# Editing a minibinder against a Pirellulaceae DUF1061 protein

The surface this binder covers is built mostly from helices, with a few loops between them. It belongs to a DUF1061-containing protein from Pirellulaceae, and it mixes nonpolar patches with charged and hydrogen-bonding side chains. The 89-residue minibinder meets it with four strands, their connecting loops and parts of two helices.

Target sequence: MNTSLDDVMAELESLGSAQTRKTYLRHGASEPVFGVKFGDLRPLQKRHRGDSVLAEALMETGNSDAMTLALLIADPQQVSSRQIDAWLKTMQYSLLVGMLADLASRSSFAAAKWKKWSKSRQERSLAAGYTLLASWMVHDAANVPQEFVDAALERIETTIHDMPNQARHAMNQALISIGISLPAYHDQAIRVAKAIGKVSVDHGETSCKTPDAAAYIERALNSAKRKRRPC

Starting binder sequence: MSEKEIDLEELDKLAEEAEKKGKSEDELLKAEEKLLKKKFPDSEVVLKRAAPDMLDLYIFPKKGGPSSRPRRIRFLSFPFGFSILSERR

Modelled complex:
């Protein structure tokens, strides 16, 4: 079934509200934005999942709701490495950066993107790189090269408090994901979490918090161990 | 199939009520975690806020297999709704 870009954009506009638009702008979305609730995006996501032509067209509009939908419907096996890099360059909204990083983590070029983004000096690219690693660790930990994990832990331990704001948050999330997803790294991740201590992140006008990594890792793993059978 | 196991509309209602009542993110997270624990009675459930707009649900089966790795579901989460962004089975 082919759906024109114009039909989807008209539907998005009809779903928008001024109240939701105001909230998205407060959270860092850029104009244009209609203010479409995530719950109202779900039928569109289900209907258009995997439509790569539509995803590209939506992204090219520059509308924050359309870009959100593009990332919800995109197929990680059909997007290209160049497409992902071009999309990242246009994104100011941290939601979109995180969604793009998660998409890239499910692609065939996840390793290449980790290498490129994690070595960047730009806050957005650093945040995308560590978010990519966190996502990749959770959904496909067995295939994450050990050298990437080792390098990330060392860099987090030695540099996290000197990193740009959003990169600090993404590094903390990667640390948590490593500690939960790889039992061999459990003790090392907790040691690093305790060594770095509290990670200060300014979440702006939102009430969001950056979690205590050591506490999260210990809670998740102790709960699992307590309930396992002895055999 | 996670959309069949998790009632996203129920999570949407919790988030909308929290926004209207001015509840903290921690209060909302605890309510969401409590709801999700009921959906997975044979598992230990941990809900983590990954970003202002993202939640990670970790589901640890109580009867672990050789792998023991948790199932993870990432939600796109905002004051006015939820969507599943990615998952590992």
């Amino acid at each position: 079934m082919n759906t024109s870009l114009d039909d989807v954009m008209a539907e998005l506009e009809s779903l928008g509200s001024a109240q939701t638009r105001k909230t998205y702008l407060r959270h860092g979305a850029s104009e244009p934005v209609f203010g479409v609730k995530f719950g109202d995006l779900r039928p569109l996501q289900k209907r258009h999942r995997g439509d790569s032509v539509l995803a590209e067209a939506l992204m090219e509009t520059g509308n924050s709701d359309a870009m959100t939908l593009a990332l919800l419907i995109a197929d990680p096996q059909q997007v290209s490495s160049r497409q992902i890099d071009a999309w990242l360059k246009t994104m100011q909204y941290s939601l979109l950066v995180g969604m793009l990083a998660d998409l890239a983590s499910r692609s065939s070029f996840a390793a290449a993107k980790w290498k490129k983004w994690s070595k960047s000096r730009q806050e957005r690219s650093l945040a995308a790189g560590y978010t990519l690693l966190a996502s990749w660790m959770v959904h496909d930990a067995a295939n994450v090269p050990q050298e990437f994990v080792d390098a990330a832990l060392e860099r987090i331990e030695t540099t996290i408090h000197d990193m740009p704001n959003q990169a600090r948050h993404a590094m903390n999330q990667a640390l948590i994901s490593i500690g939960i997803s790889l039992p061999a790294y459990h003790d090392q991740a907790i040691r690093v979490a305790k060594a770095i201590g509290k990670v200060s992140v300014d979440h702006g006008e939102t009430s969001c918090k950056t979690p205590d990594a050591a506490a999260y890792i210990e809670r998740a793993l102790n709960s699992a161990k307590r309930k396992r059978r002895p055999c | 199939m996670s959309e069949k196991e998790i009632d996203l509309e129920e999570l949407d209602k919790l988030a909308e009520e929290a926004e209207k009542k001015g509840k903290s993110e921690d209060e909302l997270l605890k309510a969401e975690e409590k709801l999700l624990k009921k959906k997975f009675p044979d598992s230990e459930v941990v809900l983590k806020r990954a970003a202002p707009d993202m939640l990670d649900l970790y589901i640890f089966p109580k009867k672990g297999g050789p792998s023991s790795r948790p199932r993870r579901i990432r939600f796109l989460s905002f004051p006015f709704g939820f969507s599943i962004l990615s998952e590992r089975r």

All structures and binding outcomes here come from a structure prediction model, not from measurement. Each trial makes an edit to the reference, meaning the best design so far, and is judged against it. Edited residues are always the binder's, and residues of the target are marked as such.

## Trial 1: R74→Y

In strand 3, R74 forms a salt bridge with target D102 and a hydrogen bond with target S135. Replacing it with tyrosine is predicted to destabilize the complex, so the starting design remains the reference. The variant has no reliable pose to inspect, but a neutral ring cannot keep the salt bridge, which is a likely cost.

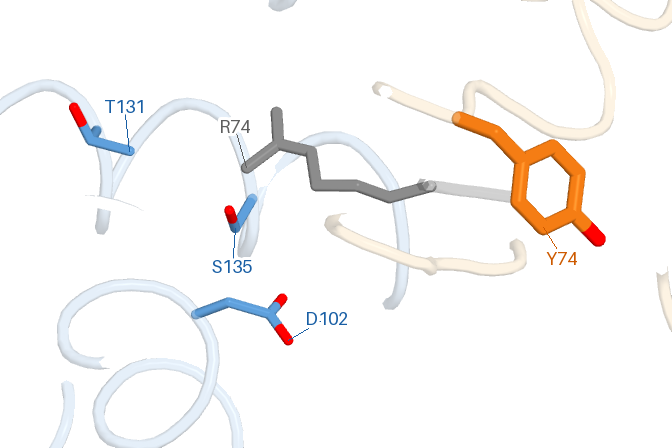
R74→Y beside target D102, T131 and S135, with the old side chain gray, the new one orange and target residues blue. Dashes in these pictures mark polar contacts in a single prediction; only those that persist from model to model count as bonds in the text.

## Trial 2: F60→R

Arginine replaces F60, a strand 2 residue lying against target A220 and A224. The variant ranks worse, and its placement is uncertain. Two alanine methyl groups offer a charge no partner, so this patch probably prefers the nonpolar ring.

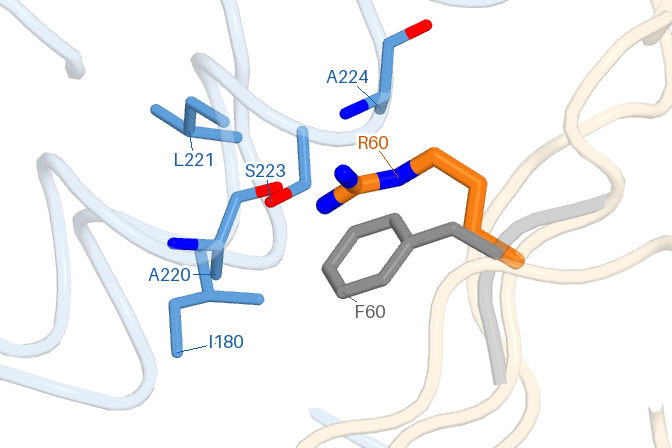
F60→R, laid onto the reference pose, with target I180, A220, L221, S223 and A224.

## Trial 3: A51→M

A51, in strand 1, only grazes target H169. Lengthening it to methionine is expected to enhance affinity, and this design becomes the reference. M51 reaches target G98, while binder P79 gains contact with target H27. Glycine has no side chain and leaves room on a helix surface, which the flexible methionine plausibly fills.

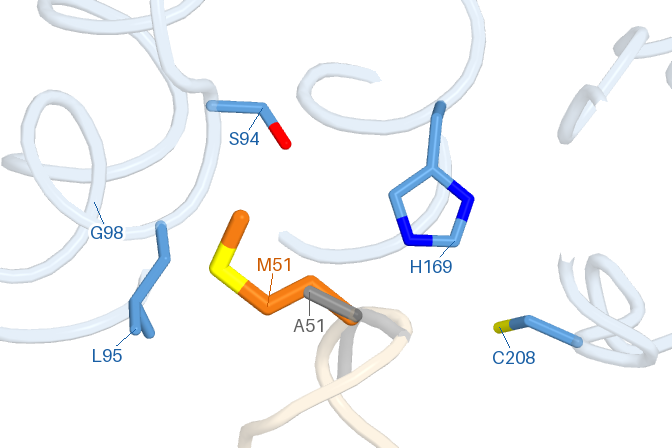
A51→M among target S94, L95, G98, H169 and C208.

## Trial 4: L8→E

In helix 1, L8 rests against target R42. With glutamate in its place, the design ranks worse, even though E8 keeps the contact and adds a salt bridge to that arginine. An exposed ion pair competes with water and may not repay the loss of leucine's nonpolar packing.

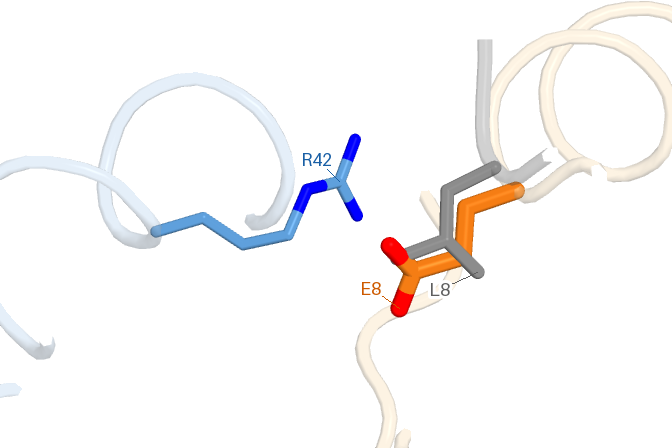
L8→E next to target R42.

## Trial 5: E16→I

Further along helix 1, E16 pairs its charge with target K37. Isoleucine here is expected to reduce affinity. No dependable pose emerges, but the lost salt bridge is a reasonable suspect, as is placing a branched, nonpolar residue on a polar helix face.

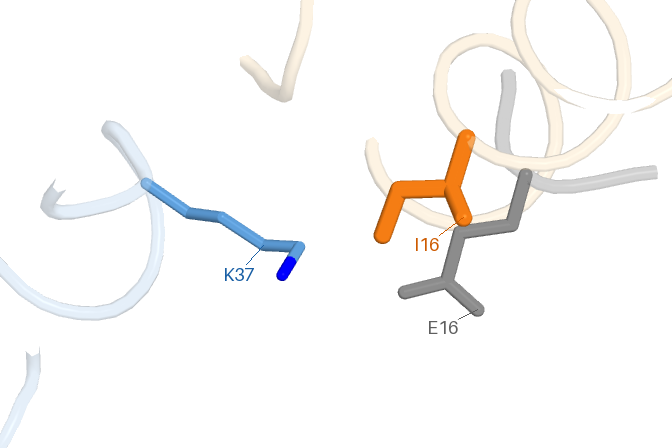
E16→I next to target K37.

## Trial 6: L85→W

L85 of strand 4 sits against target M99 and D102. Enlarging it to tryptophan is predicted to destabilize the complex, and the binder can no longer be placed with confidence. The rigid double ring may simply be too large for a space that accommodates leucine.

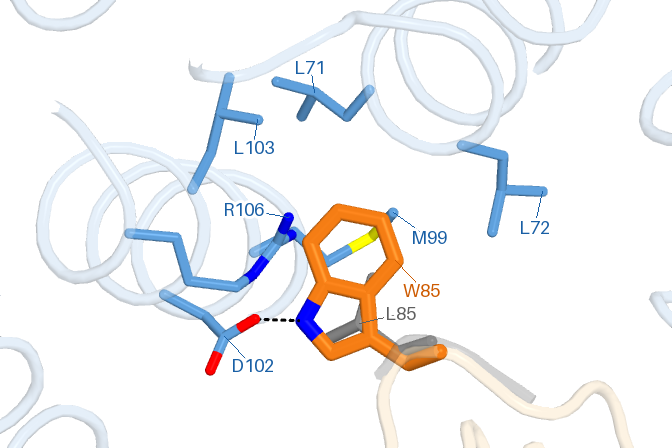
L85→W among target L71, L72, M99, D102, L103 and R106.

## Trial 7: E44→D

E44, in strand 1, touches target S223 and K227. Aspartate keeps the charge on a side chain one carbon shorter. The edit ranks better and joins M51 in the reference.

D44 forms a salt bridge with target R226, perhaps because the shorter reach positions its carboxylate better. Other contacts move too: binder E33 pairs with target R219, and binder F78 leaves target Y24, H27 and F38. The benefit therefore need not be purely local.

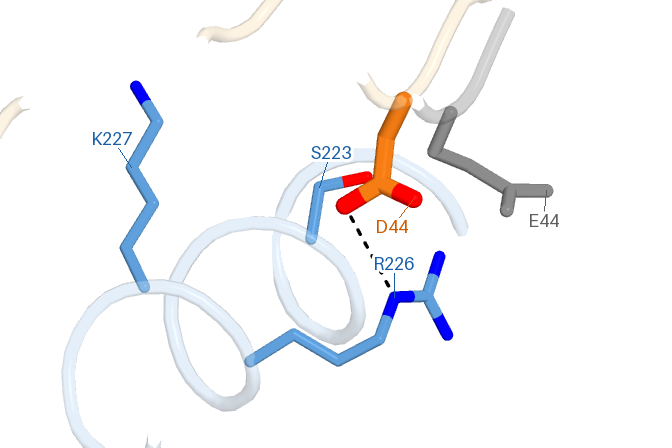
E44→D with target S223, R226 and K227.

## Trial 8: R72→T

In strand 3, R72 makes a salt bridge with target D102 and leans on target V138. Exchanging it for threonine is predicted to stabilize the complex greatly, and the edit is carried forward.

T72 still touches target V138, and it hydrogen-bonds to that residue's backbone and to target H139. Binder D56 also comes against target V138. A small hydroxyl-bearing side chain probably lets the sheet settle closer, while binder R74 still supplies a partner for target D102.

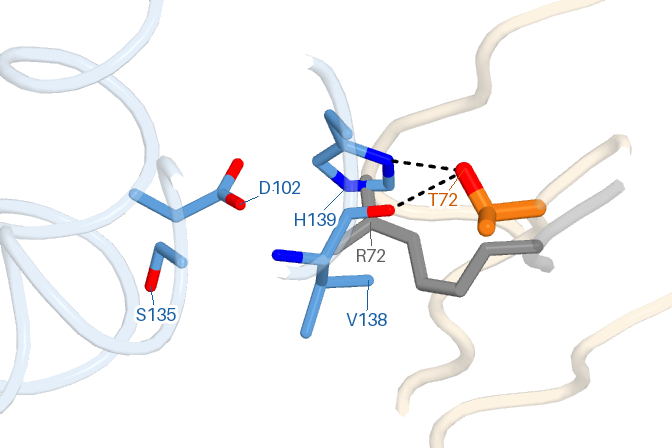
R72→T with target D102, S135, V138 and H139.

## Trial 9: F60→L

In the current reference, F60 contacts target A224. Leucine, also nonpolar but smaller, ranks worse. L60 only brushes target A220, and binder D44 loses a contact it now has with target A224. Taken with the arginine trial, this suggests that the position needs the ring's size and shape as well as its nonpolar character.

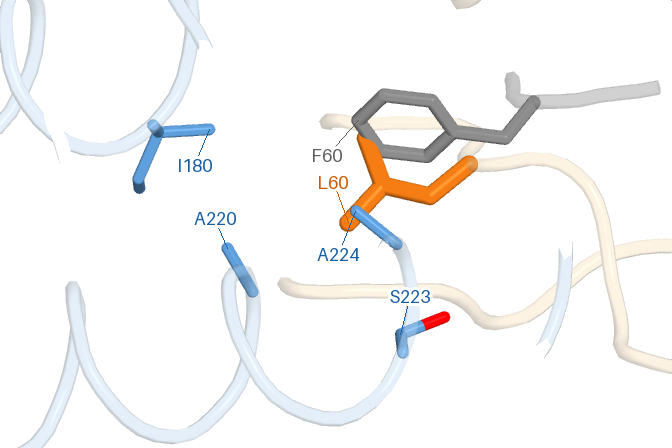
F60→L near target I180, A220, S223 and A224.

## Trial 10: P52→A

P52 lies in the loop between strands 1 and 2, against target T206 and C208. Alanine is expected to reduce affinity sharply. A52 retains only the contact with target C208, and its neighbor D53 loses both its contact with target F38 and its hydrogen bond to target Y93. Proline restricts the backbone, so it likely holds this turn in a shape that serves both residues.

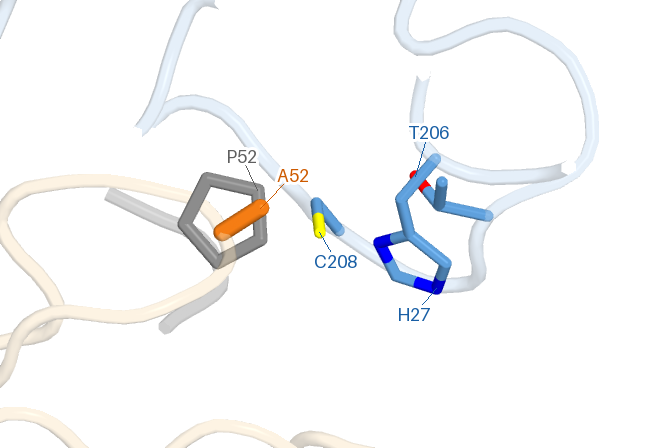
P52→A with target H27, T206 and C208.

## Trial 11: F80→R

Arginine takes the place of F80, a loop residue resting on target T23 and K37. The result ranks worse. R80 makes backbone-to-backbone hydrogen bonds with target F38 and G39, but it also brings a positive charge close to target K37. Repulsion and the loss of the aromatic surface probably outweigh the new bonds.

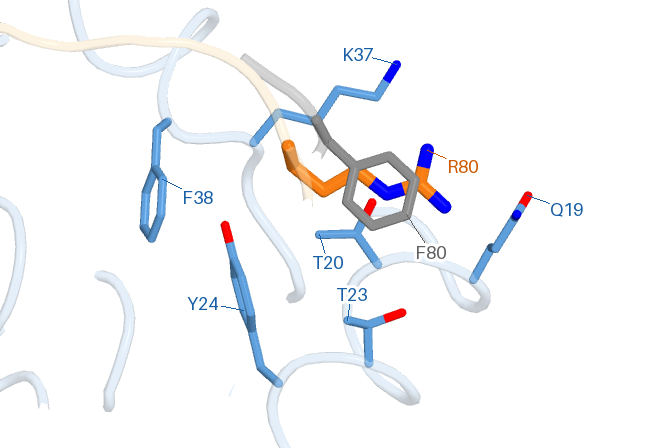
F80→R among target Q19, T20, T23, Y24, K37 and F38.

## Trial 12: F82→E

In the same loop, F82 hydrogen-bonds to target R42 through its backbone. Glutamate leaves predicted affinity about unchanged, and the reference keeps phenylalanine. E82 touches target G39 and lies near the like-charged target D40. The whole pose shifts, so contacts gained and lost elsewhere may be canceling out.

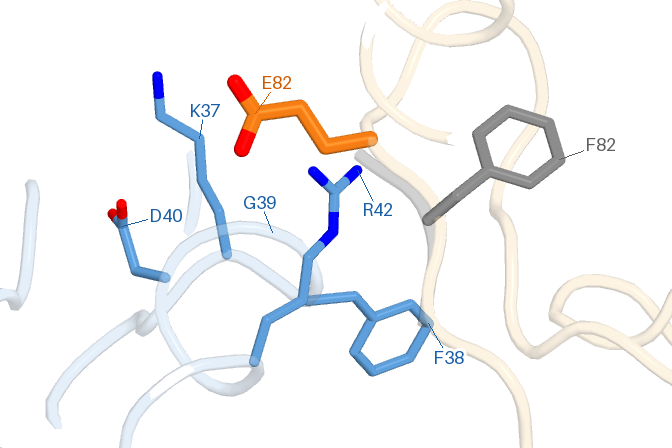
F82→E with target K37, F38, G39, D40 and R42.

## Trial 13: M51→A

M51 now lies against target S94 and L95, and this edit returns it to alanine. The reversal is predicted to destabilize the complex. A51 scarcely reaches target H169 and C208, and the hydrogen bonds from binder L47 to target Y216 and binder D53 to target Y93 disappear. Methionine's length appears to matter in this later design too.

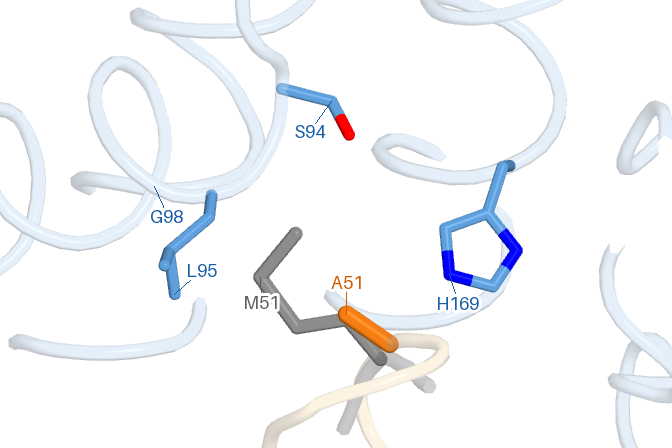
M51→A near target S94, L95, G98 and H169.

## Trial 14: L8→D

L8, still in contact with target R42, becomes aspartate. This design ranks far worse, although D8 touches the arginine and forms a salt bridge with it. Both acids thus make the expected ion pair and still trail leucine. Aspartate may fare especially badly because it has less nonpolar surface than glutamate and is a poorer helix former.

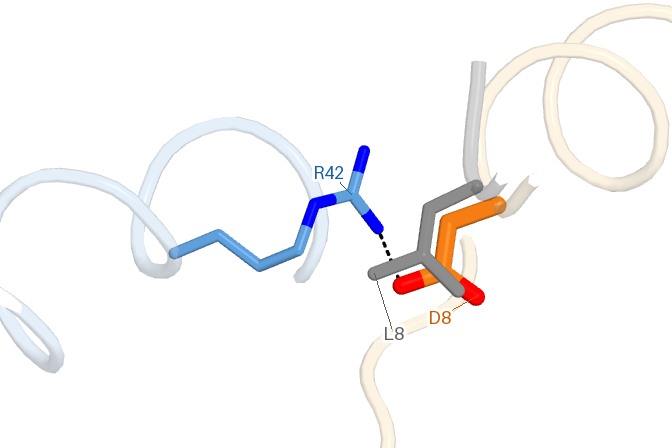
L8→D next to target R42.

## Trial 15: F82→P

Proline replaces F82, whose link to target R42 runs through the backbone. The edit is expected to reduce affinity. P82 preserves that hydrogen bond, so the local contact does not explain the result. Since glutamate is tolerated here, proline's constraint on the loop is a more plausible cause than the missing ring.

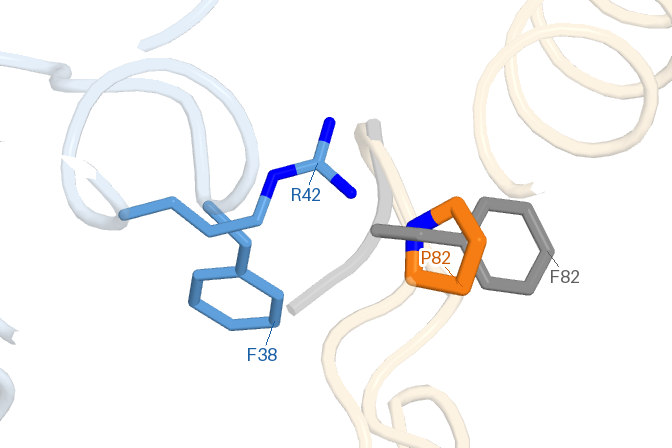
F82→P beside target F38 and R42.

## Trial 16: S83→F

S83, in strand 4, touches target F38 and hydrogen-bonds to target Q45. Phenylalanine at this position ranks worse. F83 spreads across target F38, R42, Q45 and L72, but its side chain cannot make the hydrogen bond, and binder D53 and D56 lose contacts elsewhere. The added bulk may disturb how the sheet sits.

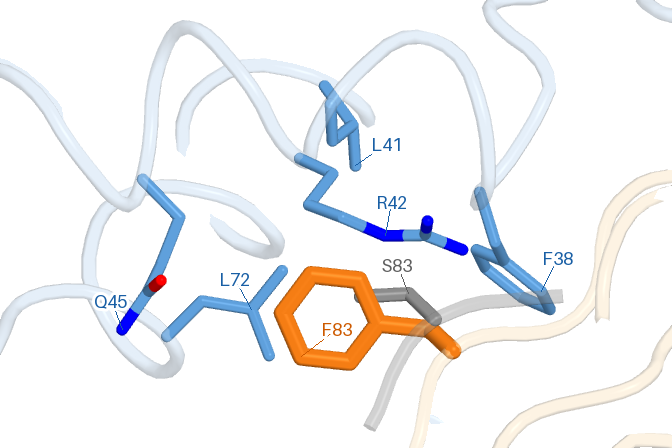
S83→F among target F38, L41, R42, Q45 and L72.

## Trial 17: V45→K

V45 belongs to strand 1 and has no consistent contact with the target. Changing it to lysine is predicted to destabilize the complex severely, and leaves no trustworthy pose. Side chains alternate sides along a strand, and binder D44 and V46 both meet the target. V45 therefore probably points into the binder's own core, where a charge would be costly.

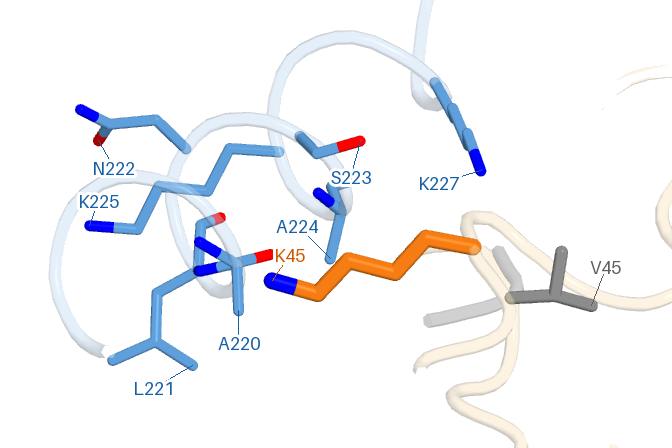
V45→K, laid onto the reference pose, with target A220 through K225 and K227.

## Trial 18: V45→Y

The same valine, with no lasting target partner, becomes tyrosine. This variant also ranks far worse. Y45 makes only glancing contact with target S223, and nearby binder L47 loses its backbone hydrogen bond to target Y216. Because an uncharged replacement does badly too, valine's compact, strand-favoring shape is likely what supports this part of the fold.

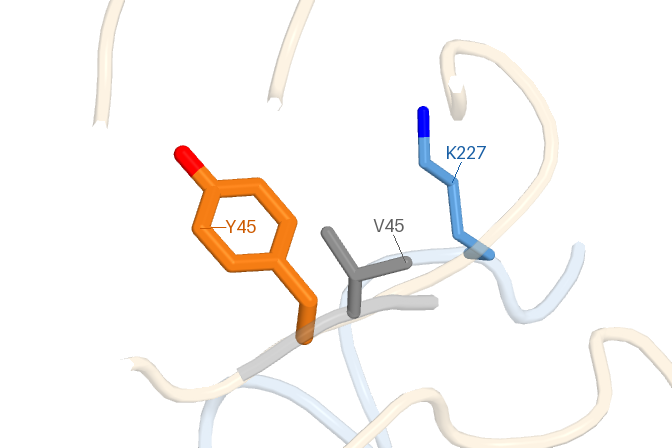
V45→Y with target K227.

## The final design: E44→D + A51→M + R72→T

The best design overall is the reference set in trial 8. It ranks far better than the start, and its interface is predicted with confidence.

Final binder sequence: MSEKEIDLEELDKLAEEAEKKGKSEDELLKAEEKLLKKKFPDSDVVLKRAMPDMLDLYIFPKKGGPSSRPRTIRFLSFPFGFSILSERR

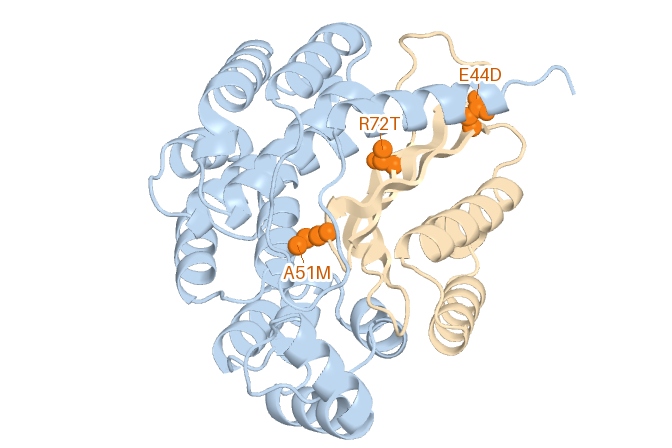
The final complex, with the target pale blue, the binder pale orange and the edited side chains D44, M51 and T72 as orange spheres.

## What this target wants from a binder

The predictions favor nonpolar side chains of a fitting size: methionine at binder position 51 against target S94 and L95, leucine at 85 against target L72 and M99, and phenylalanine at 60 and 80, against target A224 and T23 respectively. Leucine is also preferred at position 8, despite the charge on target R42. Binder L76 and F78 cover the area around target F38, though no trial edits them.

Among polar contacts, the predictions favor threonine at 72 for hydrogen bonds with target V138 and H139, arginine at 74 for target D102 and S135, and serine at 83 for target Q45. Aspartate outranks glutamate at 44. Glutamate outranks isoleucine at 16, although its salt bridge is not among the final contacts. Proline at 52 and valine at 45 are strongly favored, probably for holding the binder in shape.

The edits to avoid, by these predictions, are acids at 8, arginine at 60 or 80, bulky rings at 83 or 85, and proline at 82. An extra salt bridge is a poor guide on its own: several lower-ranked variants gain one, while the largest predicted improvement gives one up for short-range hydrogen bonds.